# Editing a minibinder against the Clp R domain of ClpB

The target was the Clp R domain of the chaperone ClpB from *Rickettsia prowazekii*.

Target sequence: IDKFTAHAKSVIANHQSLAIKNDHQQILPLHLLSSLLSEETGIIQALINNIGGNINLLKDQVQLELNKIPKIQVDGGGQIYYSAEDLKVLEKSSSIAKDSGDSFVTIERIFEALTYDNTIAGKILTNNGINSKKLATAILHLRKG

Starting binder: SMTLADSVIEIAELNVRRATKRLRRIEKIKDEAERKRKAAEAKRAVEEALAGFRRNVARLKEVMNLSEETQRKFKELAEQHEELARKFEELAQ

Predicted structure:
């Protein structure tokens, strides 16, 4: 199951663009989290609110960490590639979707996948009370409504 | 529909386009010392991108079935990175 919804494709495209715009050498789970927090459907905000989290605080923490990443400043733009941990998150989102019986990989599964690893992005989420168990429950509630 | 392989391909294609443009600009640098220094920097950057790309391809091969077309595209992109690195090396000498 390697089929992403249109909204998930948009999130993935935007996180690539964020890394490129910031002159970062690697595309990271942090870029993915940033893209998810800014997505247009409102699903990610609703999940965060359901858990009792604060989306603006998360956005601020993500921005602080993005500002720490060294920029590659070369004429004509730097060379870039996916980090191993970012590919791992995207792979995990597909696995979670399959195990849950989803037909496509959705943005909420990408968000859920971020909570499984001890990356900077994952730590931001878990330190703010957003763990895999709470998020899986919140997704079930959202889909029943 | 987009796949993870498509995303990796898009990034590799961007790297090739950027390196190609950078090569053209470096070839026009009048000062020999500056041209050689810039070419050496560009060579290192392309080699790092190629190494990253190869790690990405290896991971994808582990976790998914890749079409023959996709595998040909990966090989083509790796070859393009290698050719650019050789051209930068020539300018750096």
């Amino acid at each position: 199951i390697d089929k992403f919804t249109a909204h998930a494709k948009s999130v993935i495209a935007n996180h690539q663009s964020l890394a490129i715009k910031n002159d970062h050498q690697q595309i990271l789970p942090l870029h993915l989290l940033s893209s998810l927090l800014s997505e247009e459907t409102g699903i990610i905000q609703a999940l965060i609110n359901n858990i009792g989290g604060n989306i603006n605080l998360l956005k601020d923490q993500v921005q602080l960490e993005l500002n720490k990443i060294p920029k590659i400043q070369v004429d004509g733009g730097g060379q870039i590639y996916y980090s191993a941990e970012d590919l791992k998150v995207l792979e995990k989102s597909s696995s979670i979707a399959k195990d849950s019986g989803d037909s496509f990989v959705t943005i909420e599964r990408i968000f859920e996948a971020l909570t499984y690893d001890n990356t900077i992005a994952g730590k931001i989420l878990t330190n703010n009370g957003i763990n895999s168990k709470k998020l899986a429950t919140a997704i079930l509630h959202l889909r029943k409504g | 529909s987009m796949t993870l392989a498509d995303s990796v391909i898009e990034i590799a294609e961007l790297n090739v386009r950027r390196a190609t443009k950078r090569l053209r600009r470096i070839e026009k640098i009048k000062d020999e010392a500056e041209r050689k220094r810039k070419a050496a920097e560009a060579k290192r950057a392309v080699e790092e991108a190629l190494a990253g790309f190869r790690r990405n391809v290896a991971r994808l091969k582990e976790v998914m079935n890749l079409s023959e077309e996709t595998q040909r595209k990966f090989k083509e992109l790796a070859e393009q990175h290698e050719e650019l690195a050789r051209k930068f090396e020539e300018l750096a000498q």

Every structure and every effect on binding described here was predicted by computation, not measured.

## Trial 1: T3→S and E10→N

T3→S with E10→N left predicted affinity about level with the reference, meaning the best design so far, here the starting binder. Binder position 3 only grazed target D2 with either side chain, and N10 gave up a marginal contact with target Q16. Binder S7 also lost its hydrogen bond to Q16, at no evident net cost. Neither edit was kept.

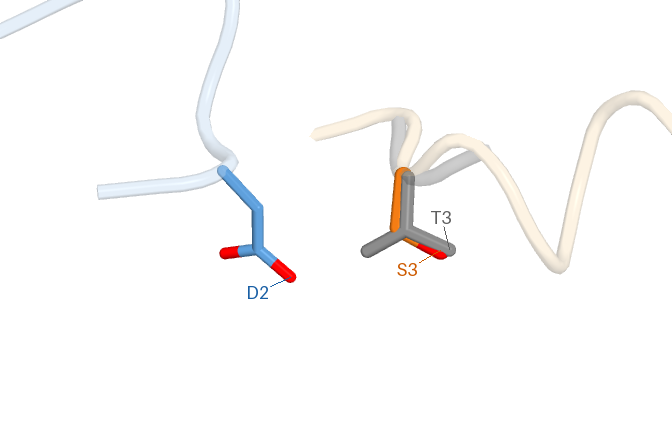
T3→S beside target D2, with the old side chain in gray, the new one in orange and target residues in blue. Here and below, any dashes link polar atoms that lie close in one sampled model; the text follows the consensus of the predictions, so the two can differ.

## Trial 2: I11→F

I11→F was predicted to bind far more weakly and was dropped. On the binder's first helix, I11 nestled among target Q16, I27, I80 and Y82. The ring kept these partners and reached target I20, but binder L14 lost I20, and binder N15 loosened its hold on target Q79 and I80. The larger side chain probably crowded its neighbors.

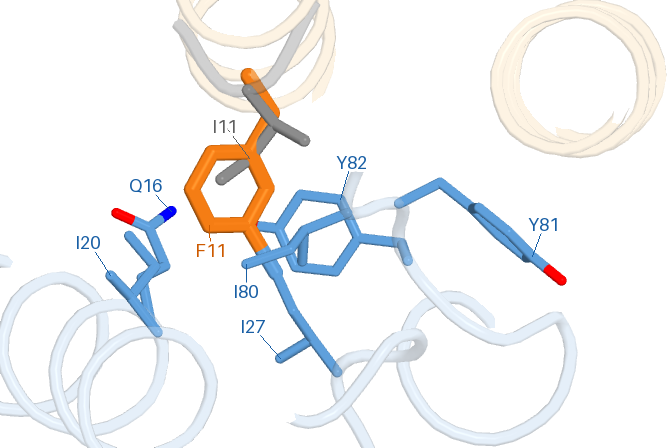
I11→F among target Q16, I20, I27, I80 and Y82.

## Trial 3: N15→L and F53→Y

The calculation disfavored N15→L with F53→Y, so the reference stayed. Binder N15, on the first helix, had hydrogen-bonded to target Q79 and the backbone of I80. Leucine touched both but made neither bond, while binder position 53 merely lost a faint contact with target Y81. Losing the asparagine seemed the likelier cause, though the pair did not isolate it.

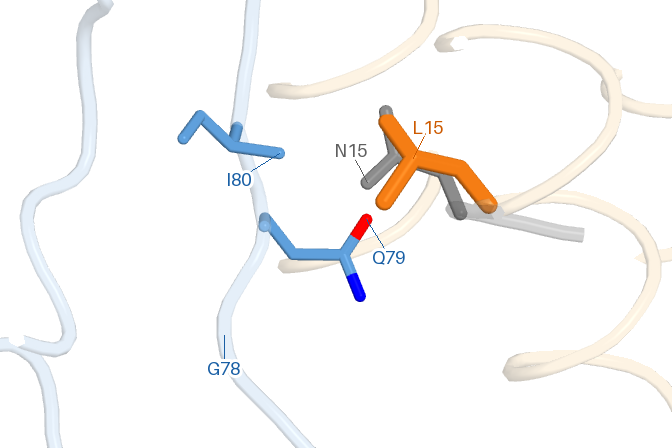
N15→L against target G78, Q79 and I80.

## Trial 4: N15→W

With N15→W, predicted affinity was much lower, and the edit was discarded. Tryptophan spread along the target loop from G78 to Y81 and still bonded to the I80 backbone. However, the bond to Q79 disappeared, as did that between binder E48 and target Q25. Together with the leucine result, this suggested that the site suits a side chain both compact and polar.

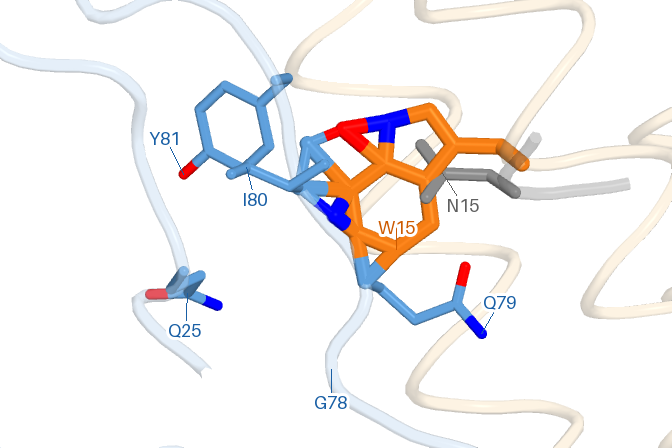
N15→W beside target Q25 and the loop from G78 to Y81.

## Trial 5: N56→F and R59→K

The binder carrying N56→F and R59→K was predicted to bind more weakly and was set aside. These second-helix edits added contacts with target L90 and L87, respectively. In exchange, position 56 lost its hydrogen bond to the target Y82 backbone, and position 59 its salt bridge to target E91. Covering a backbone polar group without offering it a partner may have been costly.

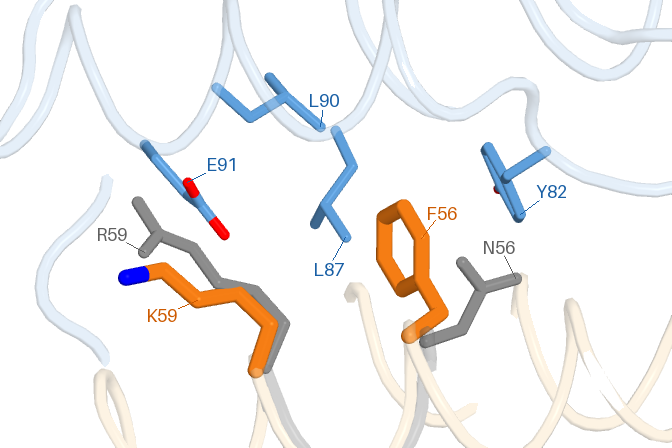
N56→F and R59→K near target Y82, L87, L90 and E91, with the old binder laid onto the new pose.

## Trial 6: S1→D, A19→L and E48→R

Together, S1→D, A19→L and E48→R made little difference to predicted affinity and were not kept. Binder D1 formed salt bridges with target K3 and K9, and binder L19 leaned against target Q79. Meanwhile, position 48 lost its hydrogen bond to target Q25, and binder N15 lost one to Q79. Gains and losses may have canceled.

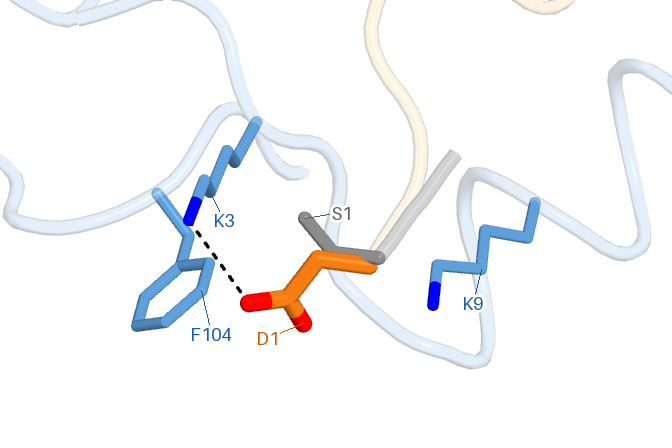
S1→D near target K3, K9 and F104.

## Trial 7: S7→A and I11→V

S7→A with I11→V was predicted to bind more tightly, and this design became the reference. Valine kept the isoleucine's partners, target Q16, I27, I80 and Y82, with less bulk. Alanine stayed against Y82, and a backbone hydrogen bond to Q16 replaced the serine's bond. Elsewhere, binder M2 paired backbones with target F4, and binder K38 formed a salt bridge with target D75. Smaller side chains plausibly let the first helix settle better, although neither edit was tested alone.

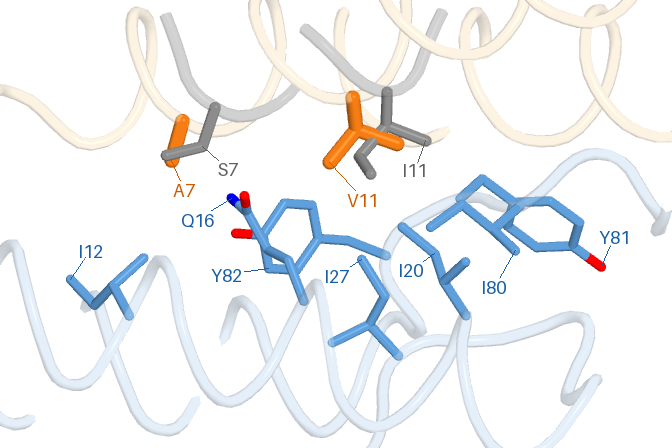
S7→A and I11→V facing target Q16, I27, I80 and Y82.

## Trial 8: S1→Y

The calculation was indifferent to S1→Y, so serine stayed. At the binder's N-terminus, tyrosine kept contact with target K3 and added F104, while the distant salt bridge from binder K38 to target D75 vanished. Extra contact at a probably mobile chain end seemed to be worth little.

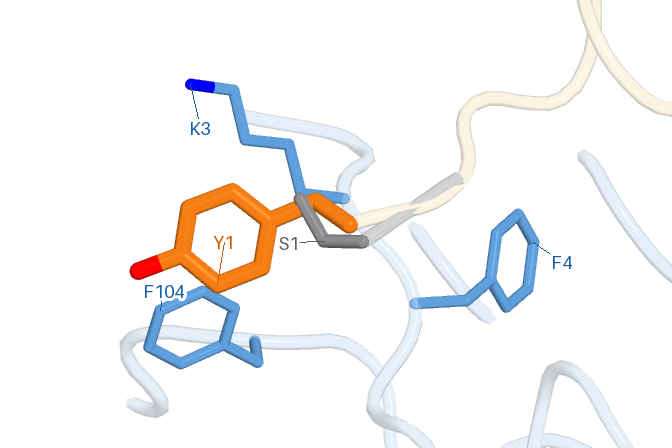
S1→Y beside target K3, F4 and F104.

## Trial 9: L14→F, R59→F and E79→D

Predicted affinity was slightly higher with L14→F, R59→F and E79→D, and all three entered the reference. Binder F14 spanned target I20 and I80, where leucine had reached only I20. Binder F59 gave up the salt bridge to target E91 but lay against both E91 and L87. Binder position 79, on the third helix, had no lasting target contact either way, so the added hydrophobic coverage was the likelier explanation.

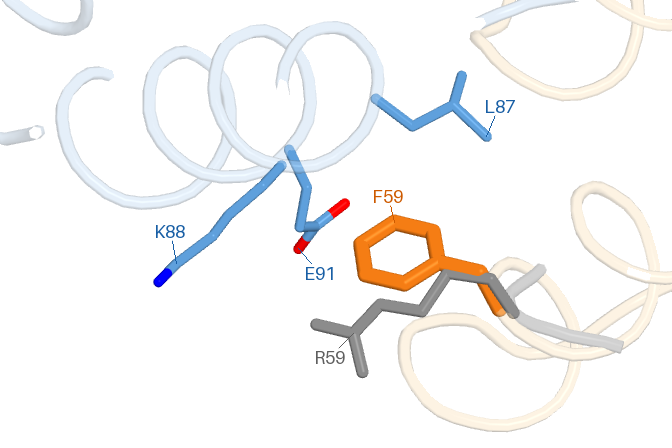
R59→F against target L87, K88 and E91.

## Trial 10: F59→H

F59→H was slightly disfavored by the calculation, and phenylalanine stayed. Histidine still met target L87 but no longer E91. The smaller, more polar ring presumably covered this face of the target helix less well.

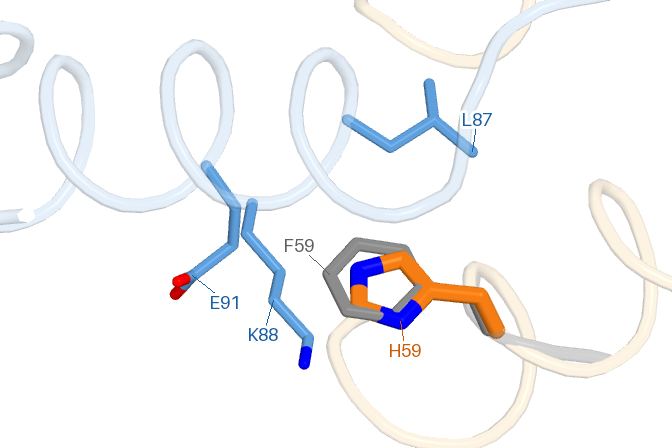
F59→H against target L87, K88 and E91.

## Trial 11: T3→Y, G52→V and N56→F

Combining T3→Y, G52→V and N56→F gave far lower predicted affinity, and none was retained. Binder Y3 left target D2, binder V52 pressed against target Y81 and Y82, and binder F56 again traded the Y82 backbone bond for contact with target L90. The binder shifted, and its M2 lost the backbone pairing with target F4. Added bulk on the second helix may have pushed it out of place.

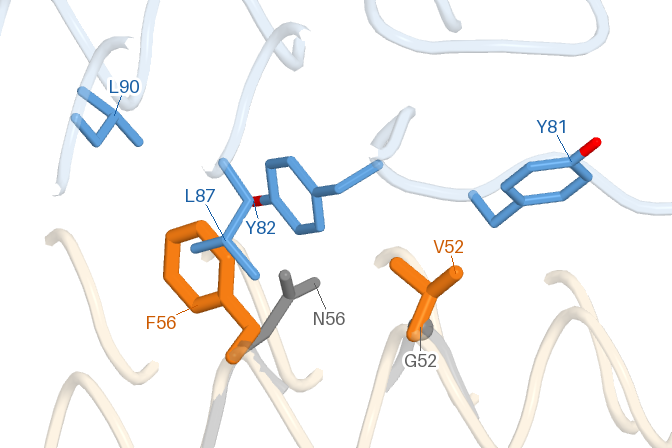
G52→V and N56→F near target Y81, Y82, L87 and L90, with the old binder laid onto the new pose.

## Trial 12: M2→Y

M2→Y was predicted to bind slightly more tightly and joined the reference. In the binder's N-terminal loop, tyrosine preserved the backbone pairing with target F4 and the contact with K9, while adding packing against F4 and I12. The broad ring appeared to cover this largely nonpolar patch better than methionine.

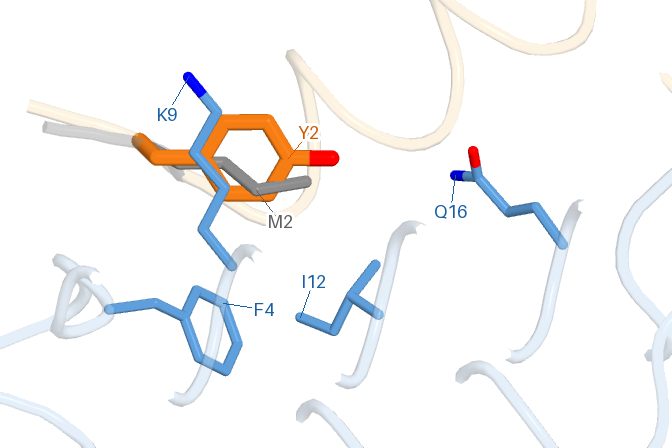
M2→Y among target F4, K9, I12 and Q16.

## Trial 13: R18→Q and N56→I

The calculation strongly disfavored R18→Q with N56→I, and both were dropped. Binder R18 had lain along target G77 and bonded to the backbones of G76 and G78, whereas the shorter glutamine held only G76. Binder I56 touched target Y82 and L87 but lacked the hydrogen bond to the Y82 backbone. The pose moved, and binder Y2 came away from target F4. Either edit could have been responsible, since each removed a backbone anchor.

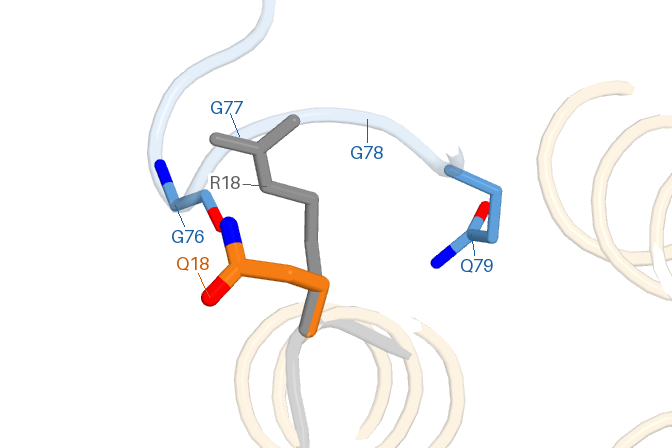
R18→Q along target G76 to Q79, with the old binder laid onto the new pose.

## Trial 14: M64→R

Predicted affinity hardly moved with M64→R, which was not adopted. From the loop after the binder's second helix, methionine had only brushed target D2, while arginine formed salt bridges with both D2 and E91. The contacts did not explain the lack of gain, though exposed charges often give up favorable hydration to pair.

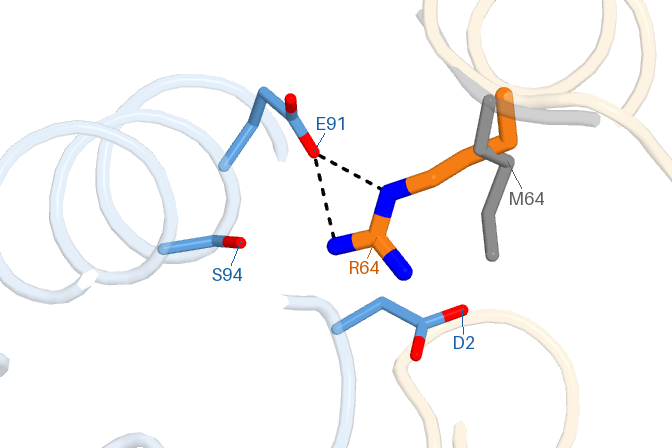
M64→R near target D2, E91 and S94.

## Trial 15: T3→K and A49→L

T3→K with A49→L was predicted to bind slightly more weakly, leaving the reference unchanged. The new lysine touched target D2 and K3 without forming a salt bridge, and leucine met target Q79 just as alanine had. Binder V8 lost target Y82, and binder N15 lost its backbone bond to Q79. Repulsion between the lysines or crowding near Q79 might have contributed.

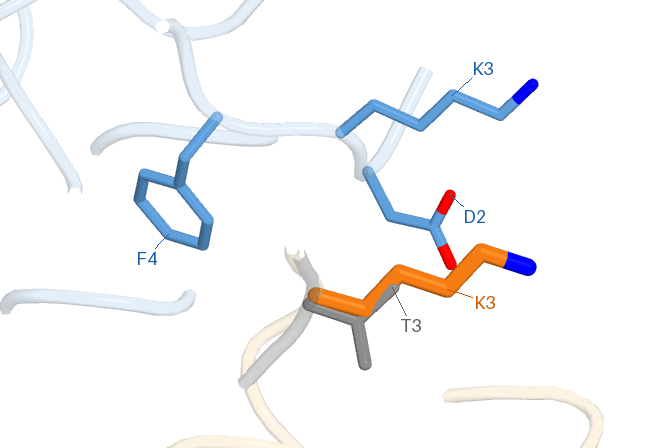
Binder T3→K beside target D2, K3 and F4.

## Trial 16: Y2→D, V11→I and F59→R

For Y2→D, V11→I and F59→R together, predicted affinity was lower, and none was carried forward. The binder's aspartate lost the tyrosine's contacts with target F4, K9 and I12 and sat near the like-charged target D2, a plausible penalty. The other edits restored starting residues and may have shared the cost: binder I11 had the same partners as valine, and binder R59 regained the salt bridge to target E91 but lost L87.

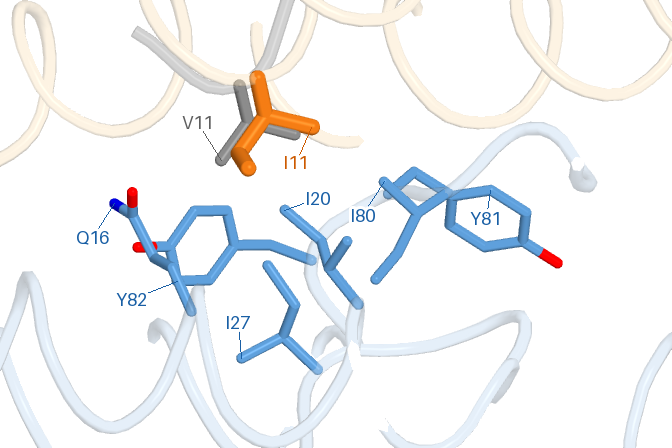
V11→I among target Q16, I27, I80 and Y82.

## Trial 17: S1→Y and R22→S

S1→Y with R22→S was neither favored nor disfavored by the calculation, and the reference stood. Tyrosine again reached target F104. Binder R22 had hydrogen-bonded to target Q79 and the backbones of D75 and G77; serine kept the D75 bond and touched G76. Since S1→Y alone had been neutral earlier, this arginine appeared dispensable.

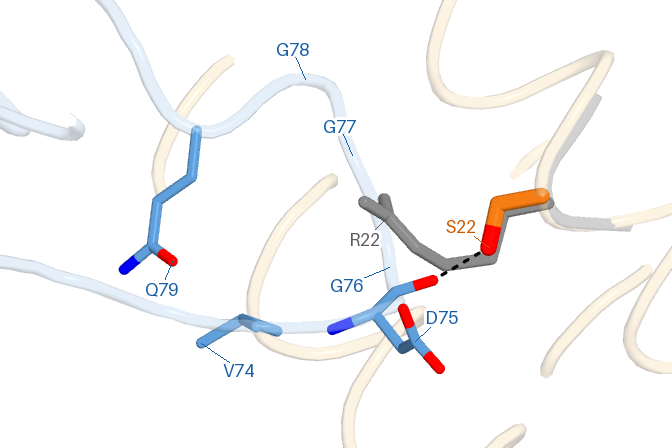
R22→S along the target loop from V74 to Q79.

## Trial 18: E48→T

E48→T was predicted to bind about as tightly as the reference and was not kept. On the second helix, the shorter threonine lost the hydrogen bond to target Q25 and only skimmed Q25 and Y81. Binder R55 gained a bond to Y81, so the lost interaction was probably either minor or compensated.

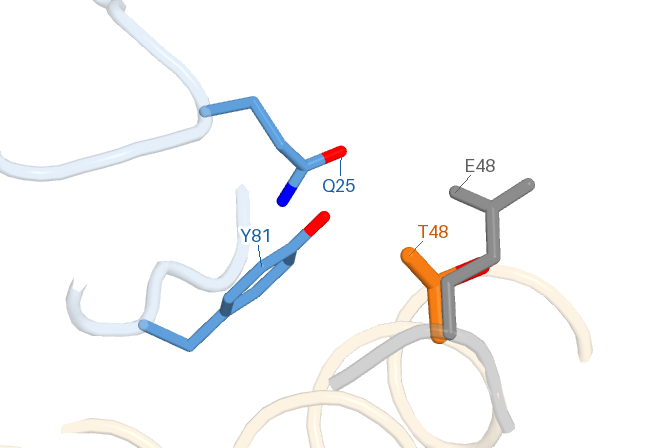
E48→T near target Q25 and Y81.

## The best design and what this target wants

The best design came from trial 12 and carried M2→Y, S7→A, I11→V, L14→F, R59→F and E79→D. It was predicted to bind far more tightly than the starting binder, with a confidently modeled interface.

Final binder: SYTLADAVIEVAEFNVRRATKRLRRIEKIKDEAERKRKAAEAKRAVEEALAGFRRNVAFLKEVMNLSEETQRKFKELADQHEELARKFEELAQ

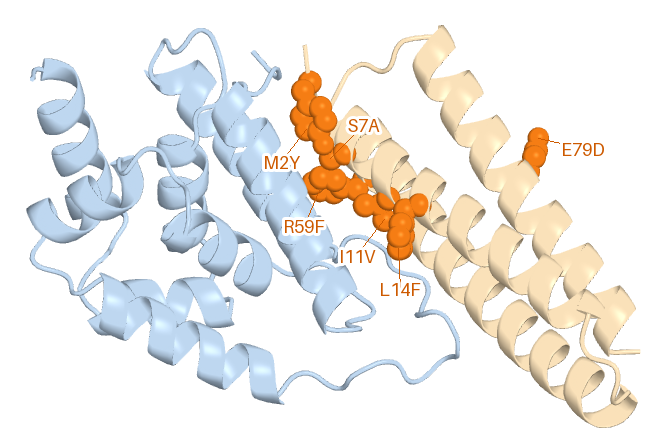
The final complex, with the target in pale blue, the binder in pale orange and side chains that differ from the start as orange spheres.

The predictions favored small nonpolar residues at binder positions 7 and 11, facing target Q16 and Y82. Around them, aromatic rings were modestly favored: binder Y2 against target F4, K9 and I12, binder F14 across target I20 and I80, and binder F59 over target L87 and E91. Of these, only positions 2 and 59 had their preferred residue supported by a single-edit comparison.

The favored designs also retained binder N15, R18 and N56, polar side chains that bonded to the target backbone from G76 to Y82. Every trial replacing one lowered predicted affinity, although R18 and N56 were never changed alone.

The predictions argued against large rings at binder positions 11 and 15, hydrophobic replacements for N15 or N56, and probably a negative charge at position 2. Extra salt bridges at the rim brought no computed gain. Overall, they favored a close-fitting nonpolar center, aromatic cover around it, and hydrogen-bond partners for the target's exposed loop backbone.